The target is a lipoyl-binding domain-containing protein from the Bacteroidota/Chlorobiota group, and the sequence used here may be just one domain of it. Domains of this family typically carry their cofactor on a lysine. The binder is a minibinder of 65 residues, folded as three helices. Structures and binding outcomes alike are computed here; nothing has been measured.

Target sequence: MNNEVVATIGQKTFSINASGDNRAVIDGSSYSYSFVLIKDDKYSLILNGRCYEVIASLPNNEPPTGKGEIVISLNGKIRTVQLDDARTYRLKSLFARSTAKSHHQTVRAPMPGIIARLEVSVGDEVVPGRGLLVLEAMKMENEIRSTTRGKVTRIFVDKGKIVEKGESLVIISSE

Starting binder sequence: MTFEERFERLSEEHREELAQAGLNALGNVDRAERRGRYSPEMIRRFRQGAYDFIEESLRELERRQ

A model of the two together, with the target as the first chain:
Amino acid sequence: MNNEVVATIGQKTFSINASGDNRAVIDGSSYSYSFVLIKDDKYSLILNGRCYEVIASLPNNEPPTGKGEIVISLNGKIRTVQLDDARTYRLKSLFARSTAKSHHQTVRAPMPGIIARLEVSVGDEVVPGRGLLVLEAMKMENEIRSTTRGKVTRIFVDKGKIVEKGESLVIISSE
Amino acid sequence: MTFEERFERLSEEHREELAQAGLNALGNVDRAERRGRYSPEMIRRFRQGAYDFIEESLRELERRQ
């Protein structure tokens, strides 16, 4: 069962498995604790015989699915904690290293689907994260975004086109 | 072999191709989750779908080498 979560604070990461019985394994070390709501977003944490007052809040007050950003205040120090599923974190880290130096991107369909709409035109300047098009697949809209900075030099598809996995959609060039 | 080891054995071009596709697939799940329109169960299915896509894509690239 993969209940492992990765917490990131600044540039440090921590692998966390929590059993729900006031026990957690963090980077292989086991900890027993007491964590009790005092009021609103304020908690009492007892760890190794020491008591801490913790203020913790979730963005938009929504329950996380093992992902998201949590703001924690402990001893007057505020920390933002990013939570990721461990498998997702490892894959993203691995992939990010391989895309960091790309000068060209041929954006390909990650799965079969139907082009619901385009979000760019040939000649548009794009940055990493800019939406390029929407592919309807797996019963959801999948926005395909640039992973590189550059200019859209070619678009192979239009709204309504059915595409197969691996089919070229957009070319982005940084030169 | 681990996924990481298999990935590192790909040519540079194939690693870049898979990495870009994988980042997009995983990013779409993250964006779907942030929008809050889907149940946690549906998000889990989308995430598993992204993992399956990534694994299948790796297998296809391995066959081409």

The site on the target combines a helix with nearby strands and loops. The target's helix offers a greasy strip, Leu91, Leu94 and Phe95, flanked by basic residues such as Arg87 and Lys92. To one side lie the strand residues Glu143 and Arg145; further along are Arg108, Pro110 and Lys165. In the starting design, binder helix 1 lays Phe3 and Phe7 on the greasy strip, helix 2 runs across the middle with Ala19, Leu23, Asn24 and Leu26, and helix 3 adds Tyr51 and Ile54. The starting design is the first running best, and each mutant is compared with whichever design holds that place at the time.

The first mutant carries F3E/A19H/N28Y. The complex between the target and this variant is predicted to bind far less tightly than the running best, so the starting design stays. Before the change, the binder's Phe3 packs against Leu91, Leu94 and Phe95, Ala19 rests on Phe95, and Asn28 hydrogen-bonds to the backbone of Glu143. Afterwards the model places none of the three new side chains with confidence. Putting a charged glutamate where a phenylalanine met greasy residues is a plausible part of the problem, but the three mutations cannot be separated.

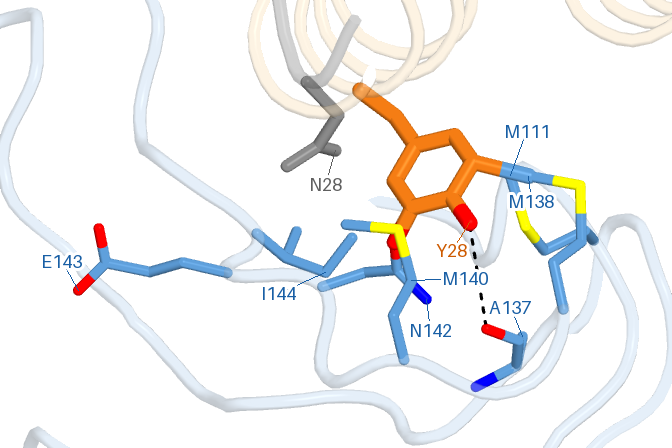
Close-up of N28Y, with the old side chain gray, the new one orange and the target's residues blue, including Met140, Asn142 and Glu143. Dashes in these pictures mark polar contacts in a single prediction; a bond that most other predictions lack is treated as absent in the text.

The next mutant, again built on the starting design, is N28V/F53E/E56Y. With these mutations, the binder is predicted to bind the target about as avidly as before, and the starting design is kept. Val28 still touches Asn142 but loses the hydrogen bond to the backbone of Glu143. Glu53 gives up Phe53's contact with Pro110 and forms a salt bridge with the target's Lys165, while Tyr56 loses the salt bridge that Glu56 made with that same lysine. One acid near Lys165 has in effect replaced another, which may be why the total hardly moves.

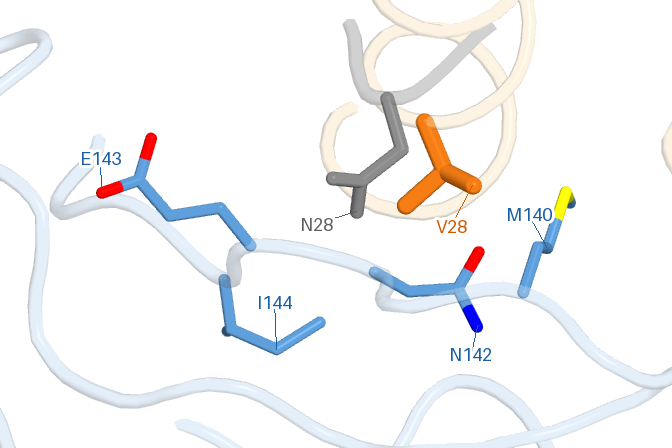
Close-up of N28V, near the target's Asn142, Glu143 and Ile144.

Next comes L26F/G27Y/F46M. This variant probably binds the target better, by prediction, and it becomes the running best. On helix 2, Leu26 packs on Leu91, Lys92 and Phe95; Phe26 keeps the first two and reaches Thr88. Gly27 has no side chain to offer, whereas Tyr27 packs on Glu143 and Arg145 and hydrogen-bonds to both. On helix 3, Met46 touches Met140 just as Phe46 did. Arg31 loses its contacts with Glu143 and Arg145. The new tyrosine contacts are the most visible gain, though the mutations arrive together and their shares are unknown.

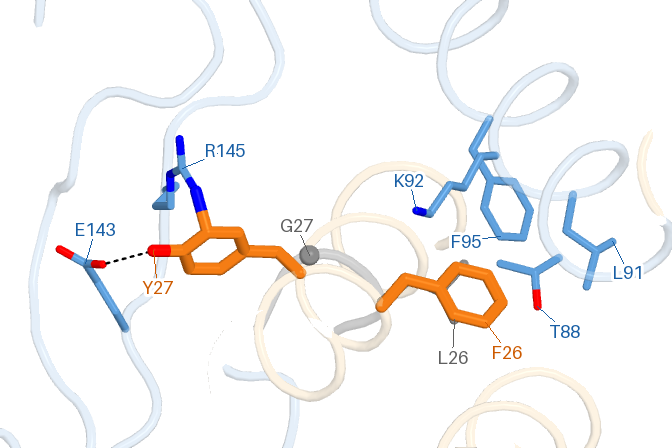
Close-up of L26F and G27Y, with the target's Thr88, Leu91, Lys92, Glu143 and Arg145.

On this new background the mutant is Q20R/Y27Q/I54V. Once it is considered, binding is expected to decrease relative to the running best, which stays in place. Arg20 swaps Gln20's contacts with Val107 and Thr147 for one with Thr99. Gln27 makes no steady contact, so everything Tyr27 did at Glu143 and Arg145 is gone. Val54 still packs on Phe95. The lost tyrosine contacts may well matter, but the extra positive charge at position 20, close to a basic part of the target, could also contribute.

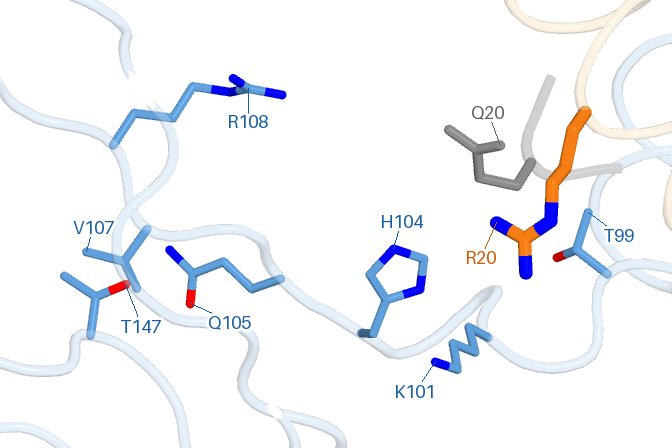
Close-up of Q20R, near the target's Thr99, Gln105, Val107, Arg108 and Thr147.

N28Y now returns, this time alone. In the computation, the sequence containing N28Y binds the target more loosely, and the running best is unchanged. Tyr28 packs on Met140 and Asn142, but Asn28's hydrogen bond to the backbone of Glu143 disappears, as does the neighboring Tyr27's bond to the Glu143 side chain. Since the smaller Val28 was tolerated in company without that backbone bond, the bulk of tyrosine may be part of the trouble.

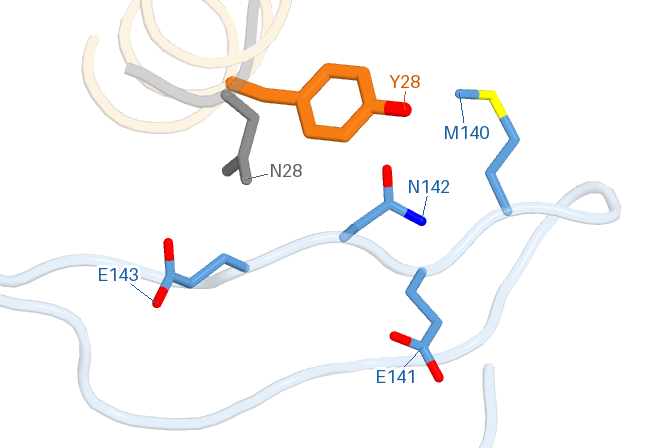
Close-up of N28Y on the newer background, with the target's Met140, Asn142 and Glu143.

The following mutant is F7Y/E17D/F26L. The complex between the target and this variant is predicted to bind less tightly than the running best, which remains. Tyr7 keeps Leu94 and Phe95 and adds a hydrogen bond to Ser98; Asp17 keeps the salt bridge with Arg108. Leu26 gives up Thr88 and Leu91 while retaining Lys92 and touching Phe95. The smaller side chain at position 26 may cost some packing, but nothing here isolates it.

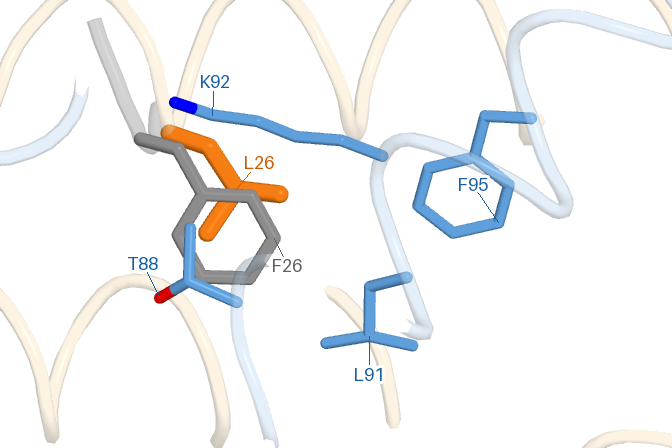
Close-up of F26L, with the target's Thr88, Leu91, Lys92 and Phe95.

Now the mutant is E4N/E16H/Q20W. With these mutations, the binder is predicted to bind the target less avidly, so it is set aside. Asn4 makes only slight contact with Leu94, where Glu4 packed properly. His16 gains a hydrogen bond to the backbone of Ser98, and Trp20 spreads over Thr99, Gln105, Thr147 and Thr148. More contacts do not bring better predicted binding here. One possibility is that a large aromatic suits these mostly polar residues poorly.

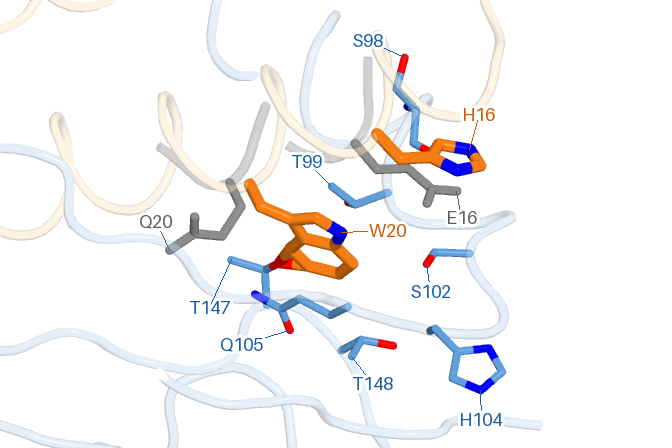
Close-up of Q20W and E16H, near the target's Ser98, Ser102, Gln105 and Thr147.

R34A, a single mutation near the end of helix 2, comes next. The variant probably binds the target better, by prediction, and it becomes the running best. Arg34 has only a marginal contact with Glu69, and Ala34 has none, so the direct contacts do not explain the gain. Elsewhere, Gln20 picks up hydrogen bonds to the backbone of Thr106 and Arg108, and Asn24 gains one to the backbone of Glu143, while Tyr27 loses its bond to Glu143. These shifts may help, but the link is uncertain.

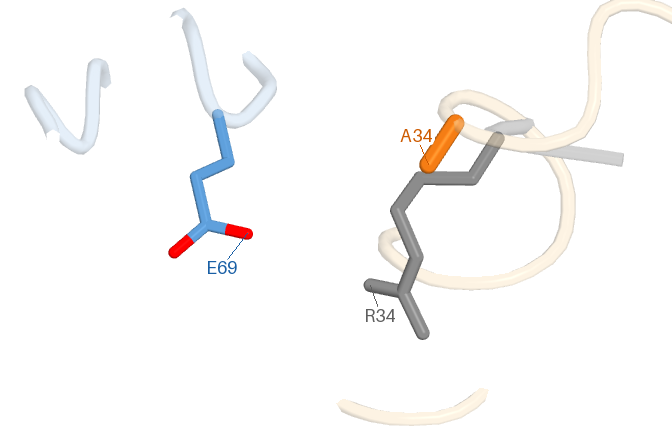
Close-up of R34A, beside the target's Glu69.

On helix 3, the next mutation is Y51F. Once it is considered, binding is expected to stay level with the running best, which is retained. Tyr51 hydrogen-bonds to Asp85 and Thr88 and packs on Arg87 and Leu91. Phe51 cannot make those hydrogen bonds, yet it still packs on Arg87, Leu91 and Thr88. This suggests that the aromatic ring does most of the work and the hydroxyl adds little.

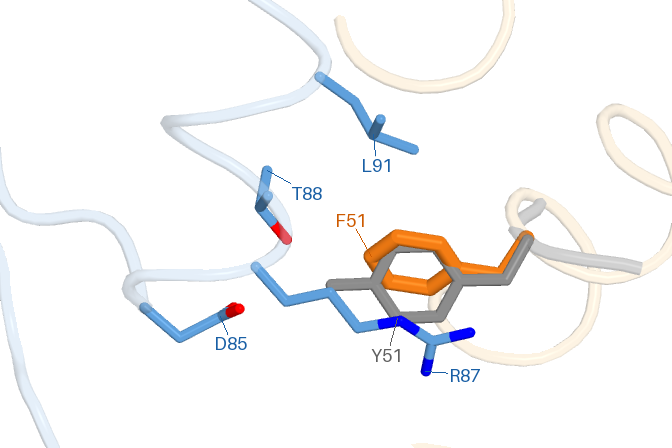
Close-up of Y51F, with the target's Asp85, Arg87, Thr88 and Leu91.

I54K is the next mutant, also on helix 3. In the computation, the sequence containing I54K binds the target much more loosely, and the running best stands. Ile54 packs on Phe95. Lys54 still touches Phe95 and Leu91, but its positive charge now sits close to the target's Arg87. Both the repulsion and the placing of a charge against greasy residues plausibly count against it.

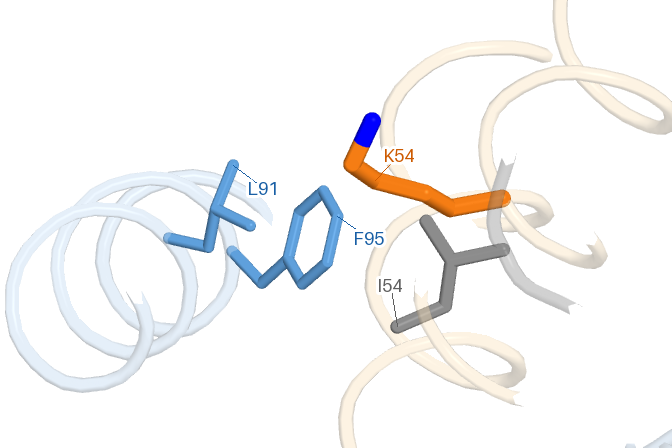
Close-up of I54K, against the target's Leu91 and Phe95.

Position 51 is then tried again, with Y51L. The complex between the target and the Y51L variant is predicted to bind less tightly than the running best, and the mutation is dropped. Like Phe51, Leu51 loses the hydrogen bonds to Asp85 and Thr88; unlike Phe51, it only grazes Arg87 and Leu91. Set beside the level result for Y51F, this supports the idea that the flat ring is what matters.

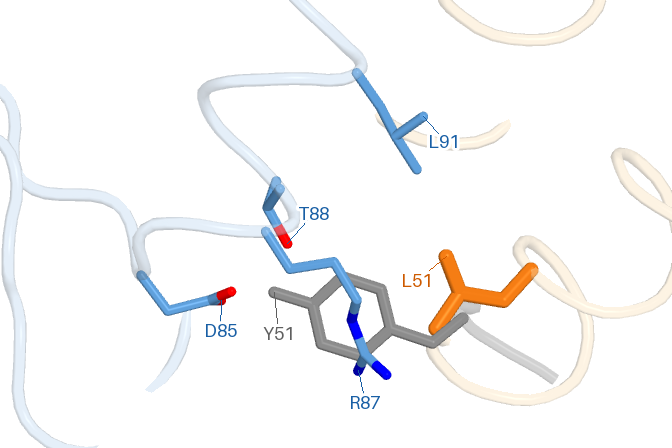
Close-up of Y51L, with the target's Asp85, Arg87, Thr88 and Leu91.

In the middle of helix 2, the mutation is L23Y. With L23Y, the binder is predicted to bind the target far less avidly, so Leu23 stays. Leu23 packs on Lys92, Phe95 and Thr147; Tyr23 holds on to Thr147 alone. Asn24 next door also loses its hydrogen bond to the backbone of Glu143. The larger, more polar tyrosine probably does not fit the space that leucine fills beside Phe95.

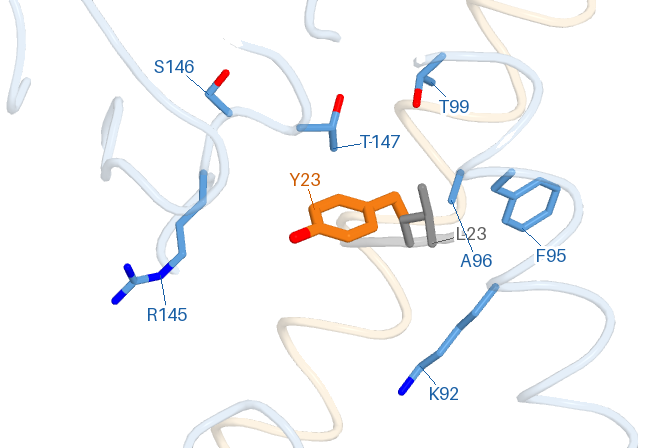
Close-up of L23Y, near the target's Lys92, Phe95 and Thr147.

E17F follows, toward the start of helix 2. The variant probably binds the target better, by prediction, and takes over as the running best. In the preceding model, Glu17 does little more than brush Gly166. Phe17 packs on Arg108, Pro110, Lys165 and Gly166. A broad, greasy ring can lie against proline and against the carbon chains of arginine and lysine, which probably accounts for the gain.

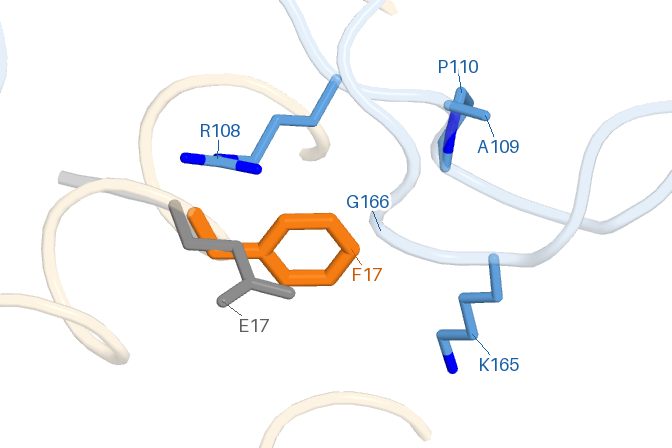
Close-up of E17F, with the target's Arg108, Pro110, Lys165 and Gly166.

Near the end of helix 3, the mutation is E60D. Once it is considered, binding is expected to stay level with the running best, which is kept. Glu60 forms a salt bridge with Lys165, and Asp60, one carbon shorter, forms it too. The retained negative charge likely explains why so little changes.

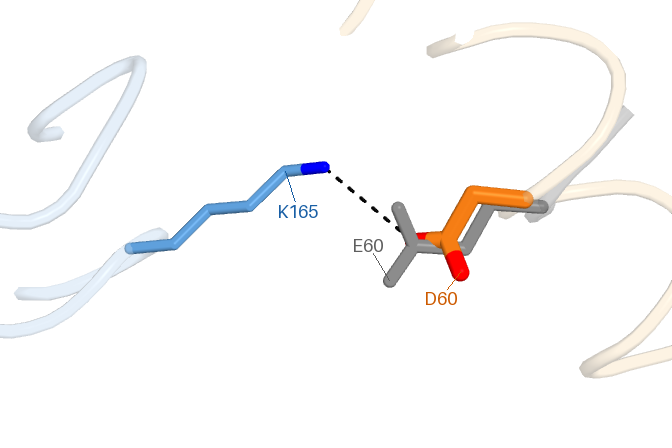
Close-up of E60D, beside the target's Lys165.

Back on helix 2, the mutant is N24R. In the computation, the sequence containing N24R binds the target much more loosely, and Asn24 stays. Asn24 hydrogen-bonds to the backbone of both Glu143 and Arg145. Arg24 keeps only the second and packs on Ile144, while Phe17 loses Pro110 and Gln20 loses Val107. A longer, positively charged side chain is probably a poor fit this close to Arg145.

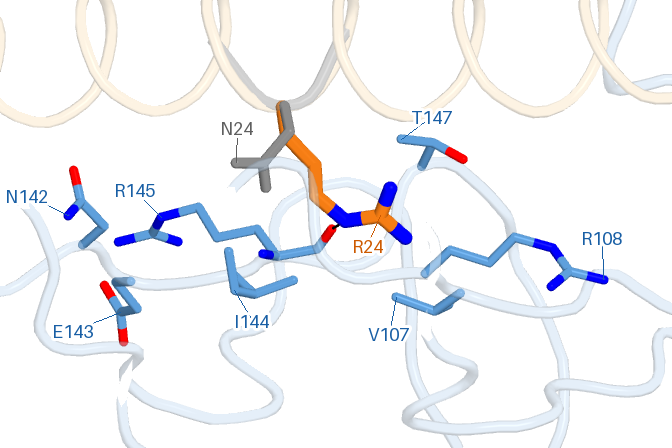
Close-up of N24R, with the target's Glu143, Ile144 and Arg145.

One turn or so earlier on the helix, the mutation is A19N. The complex between the target and the A19N variant is predicted to bind far less tightly than the running best, and Ala19 stays. Asn19 keeps Phe95 and even adds packing on Ser98 and a hydrogen bond to that residue's backbone, so the local contacts do not explain the loss. Asparagine's extra size and polarity against Phe95 may be to blame.

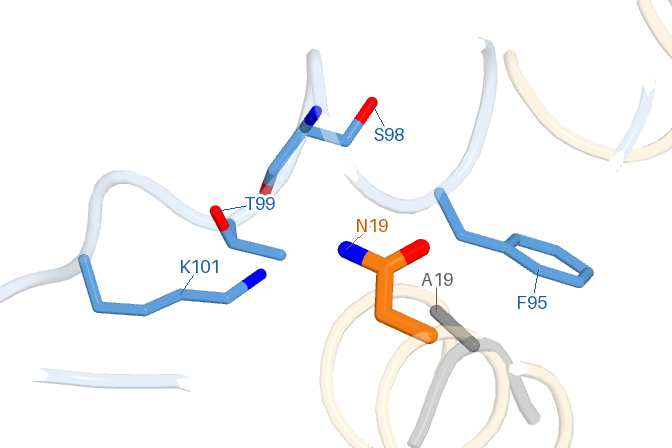
Close-up of A19N, near the target's Phe95 and Ser98.

The next mutant combines A19S/Y27P/E33L. With these mutations, the binder is predicted to bind the target far less avidly, and none is carried forward. Ser19 keeps Phe95 and gains a hydrogen bond to Ser98. Pro27 retains only Arg145 of the four residues Tyr27 packs on, losing Pro128, Gly129 and Thr147. Leu33 makes glancing contact with Thr65 and Lys67. Proline tends to disrupt helices, so Y27P is a natural suspect, though this mutant alone cannot prove it.

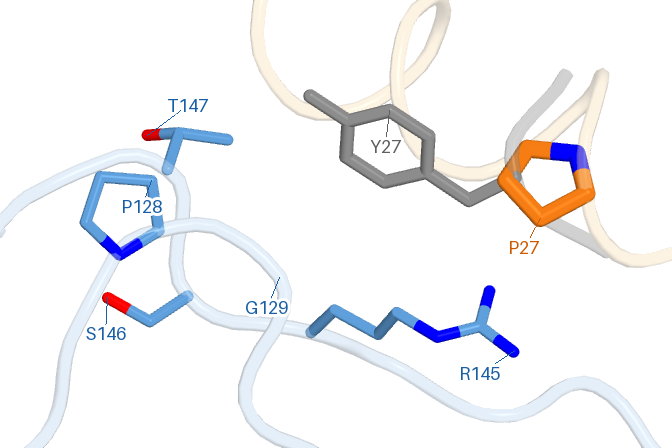
Close-up of Y27P, with the target's Pro128, Gly129, Arg145 and Thr147.

A19S is then tested by itself. The variant probably binds the target about equally well, by prediction, and the running best is unchanged. Ser19 again packs on Phe95 and hydrogen-bonds to Ser98, while Glu4 loses its packing on Leu94. Serine is barely larger than alanine, which may be why it is tolerated where asparagine is not. The result also points to Y27P, E33L or both as the source of the previous mutant's predicted loss.

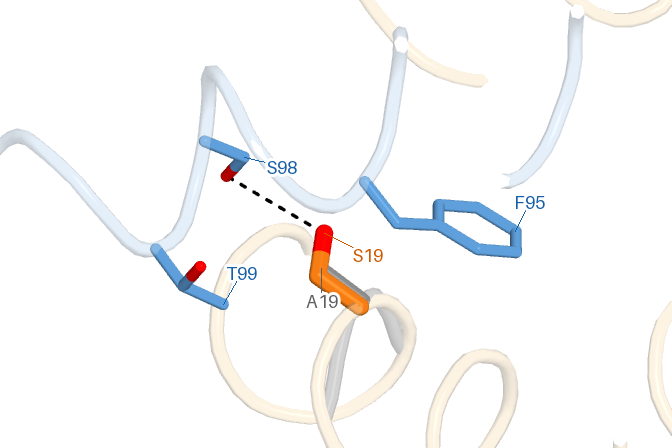
Close-up of A19S, near the target's Phe95 and Ser98.

The overall best is therefore the starting design with L26F, G27Y, F46M, R34A and E17F, and it is predicted to bind far better than the start.

Final binder sequence: MTFEERFERLSEEHREFLAQAGLNAFYNVDRAEARGRYSPEMIRRMRQGAYDFIEESLRELERRQ

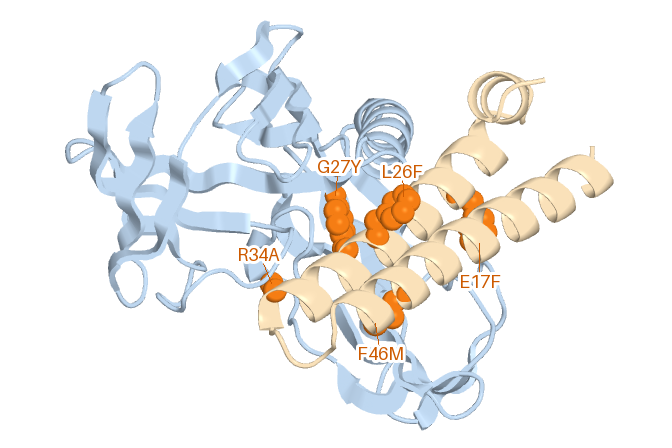
The whole final complex, target pale blue and binder pale orange, with the side chains that differ from the start shown as orange spheres.

What does this target want from a binder? Around the target's Phe95, the predictions favor compact, greasy side chains: leucine at binder position 23, isoleucine at 54, and something as small as alanine or serine at 19. Lysine at 54, tyrosine at 23 and asparagine at 19 are all predicted to be costly. Phe3 and Phe7 serve the same greasy strip, but they were changed only in company, so their individual worth is less certain.

Position 51 favors an aromatic ring over Arg87 and Leu91, with or without the hydroxyl. Position 17 favors phenylalanine against Arg108, Pro110 and Lys165. Phe26 and Tyr27 look useful, though each was only ever changed alongside other residues.

Along the Glu143 to Arg145 strand, the predictions favor asparagine at 24, whose side chain reaches the target's backbone; arginine there is predicted to be a poor choice. Position 28 disfavors tyrosine. Near Lys165, an acid at 60 works at either length in the model. Overall, the predictions favor matching grease with grease and keeping added positive charge away from the target's basic residues, and they warn against assuming that an extra contact brings tighter predicted binding.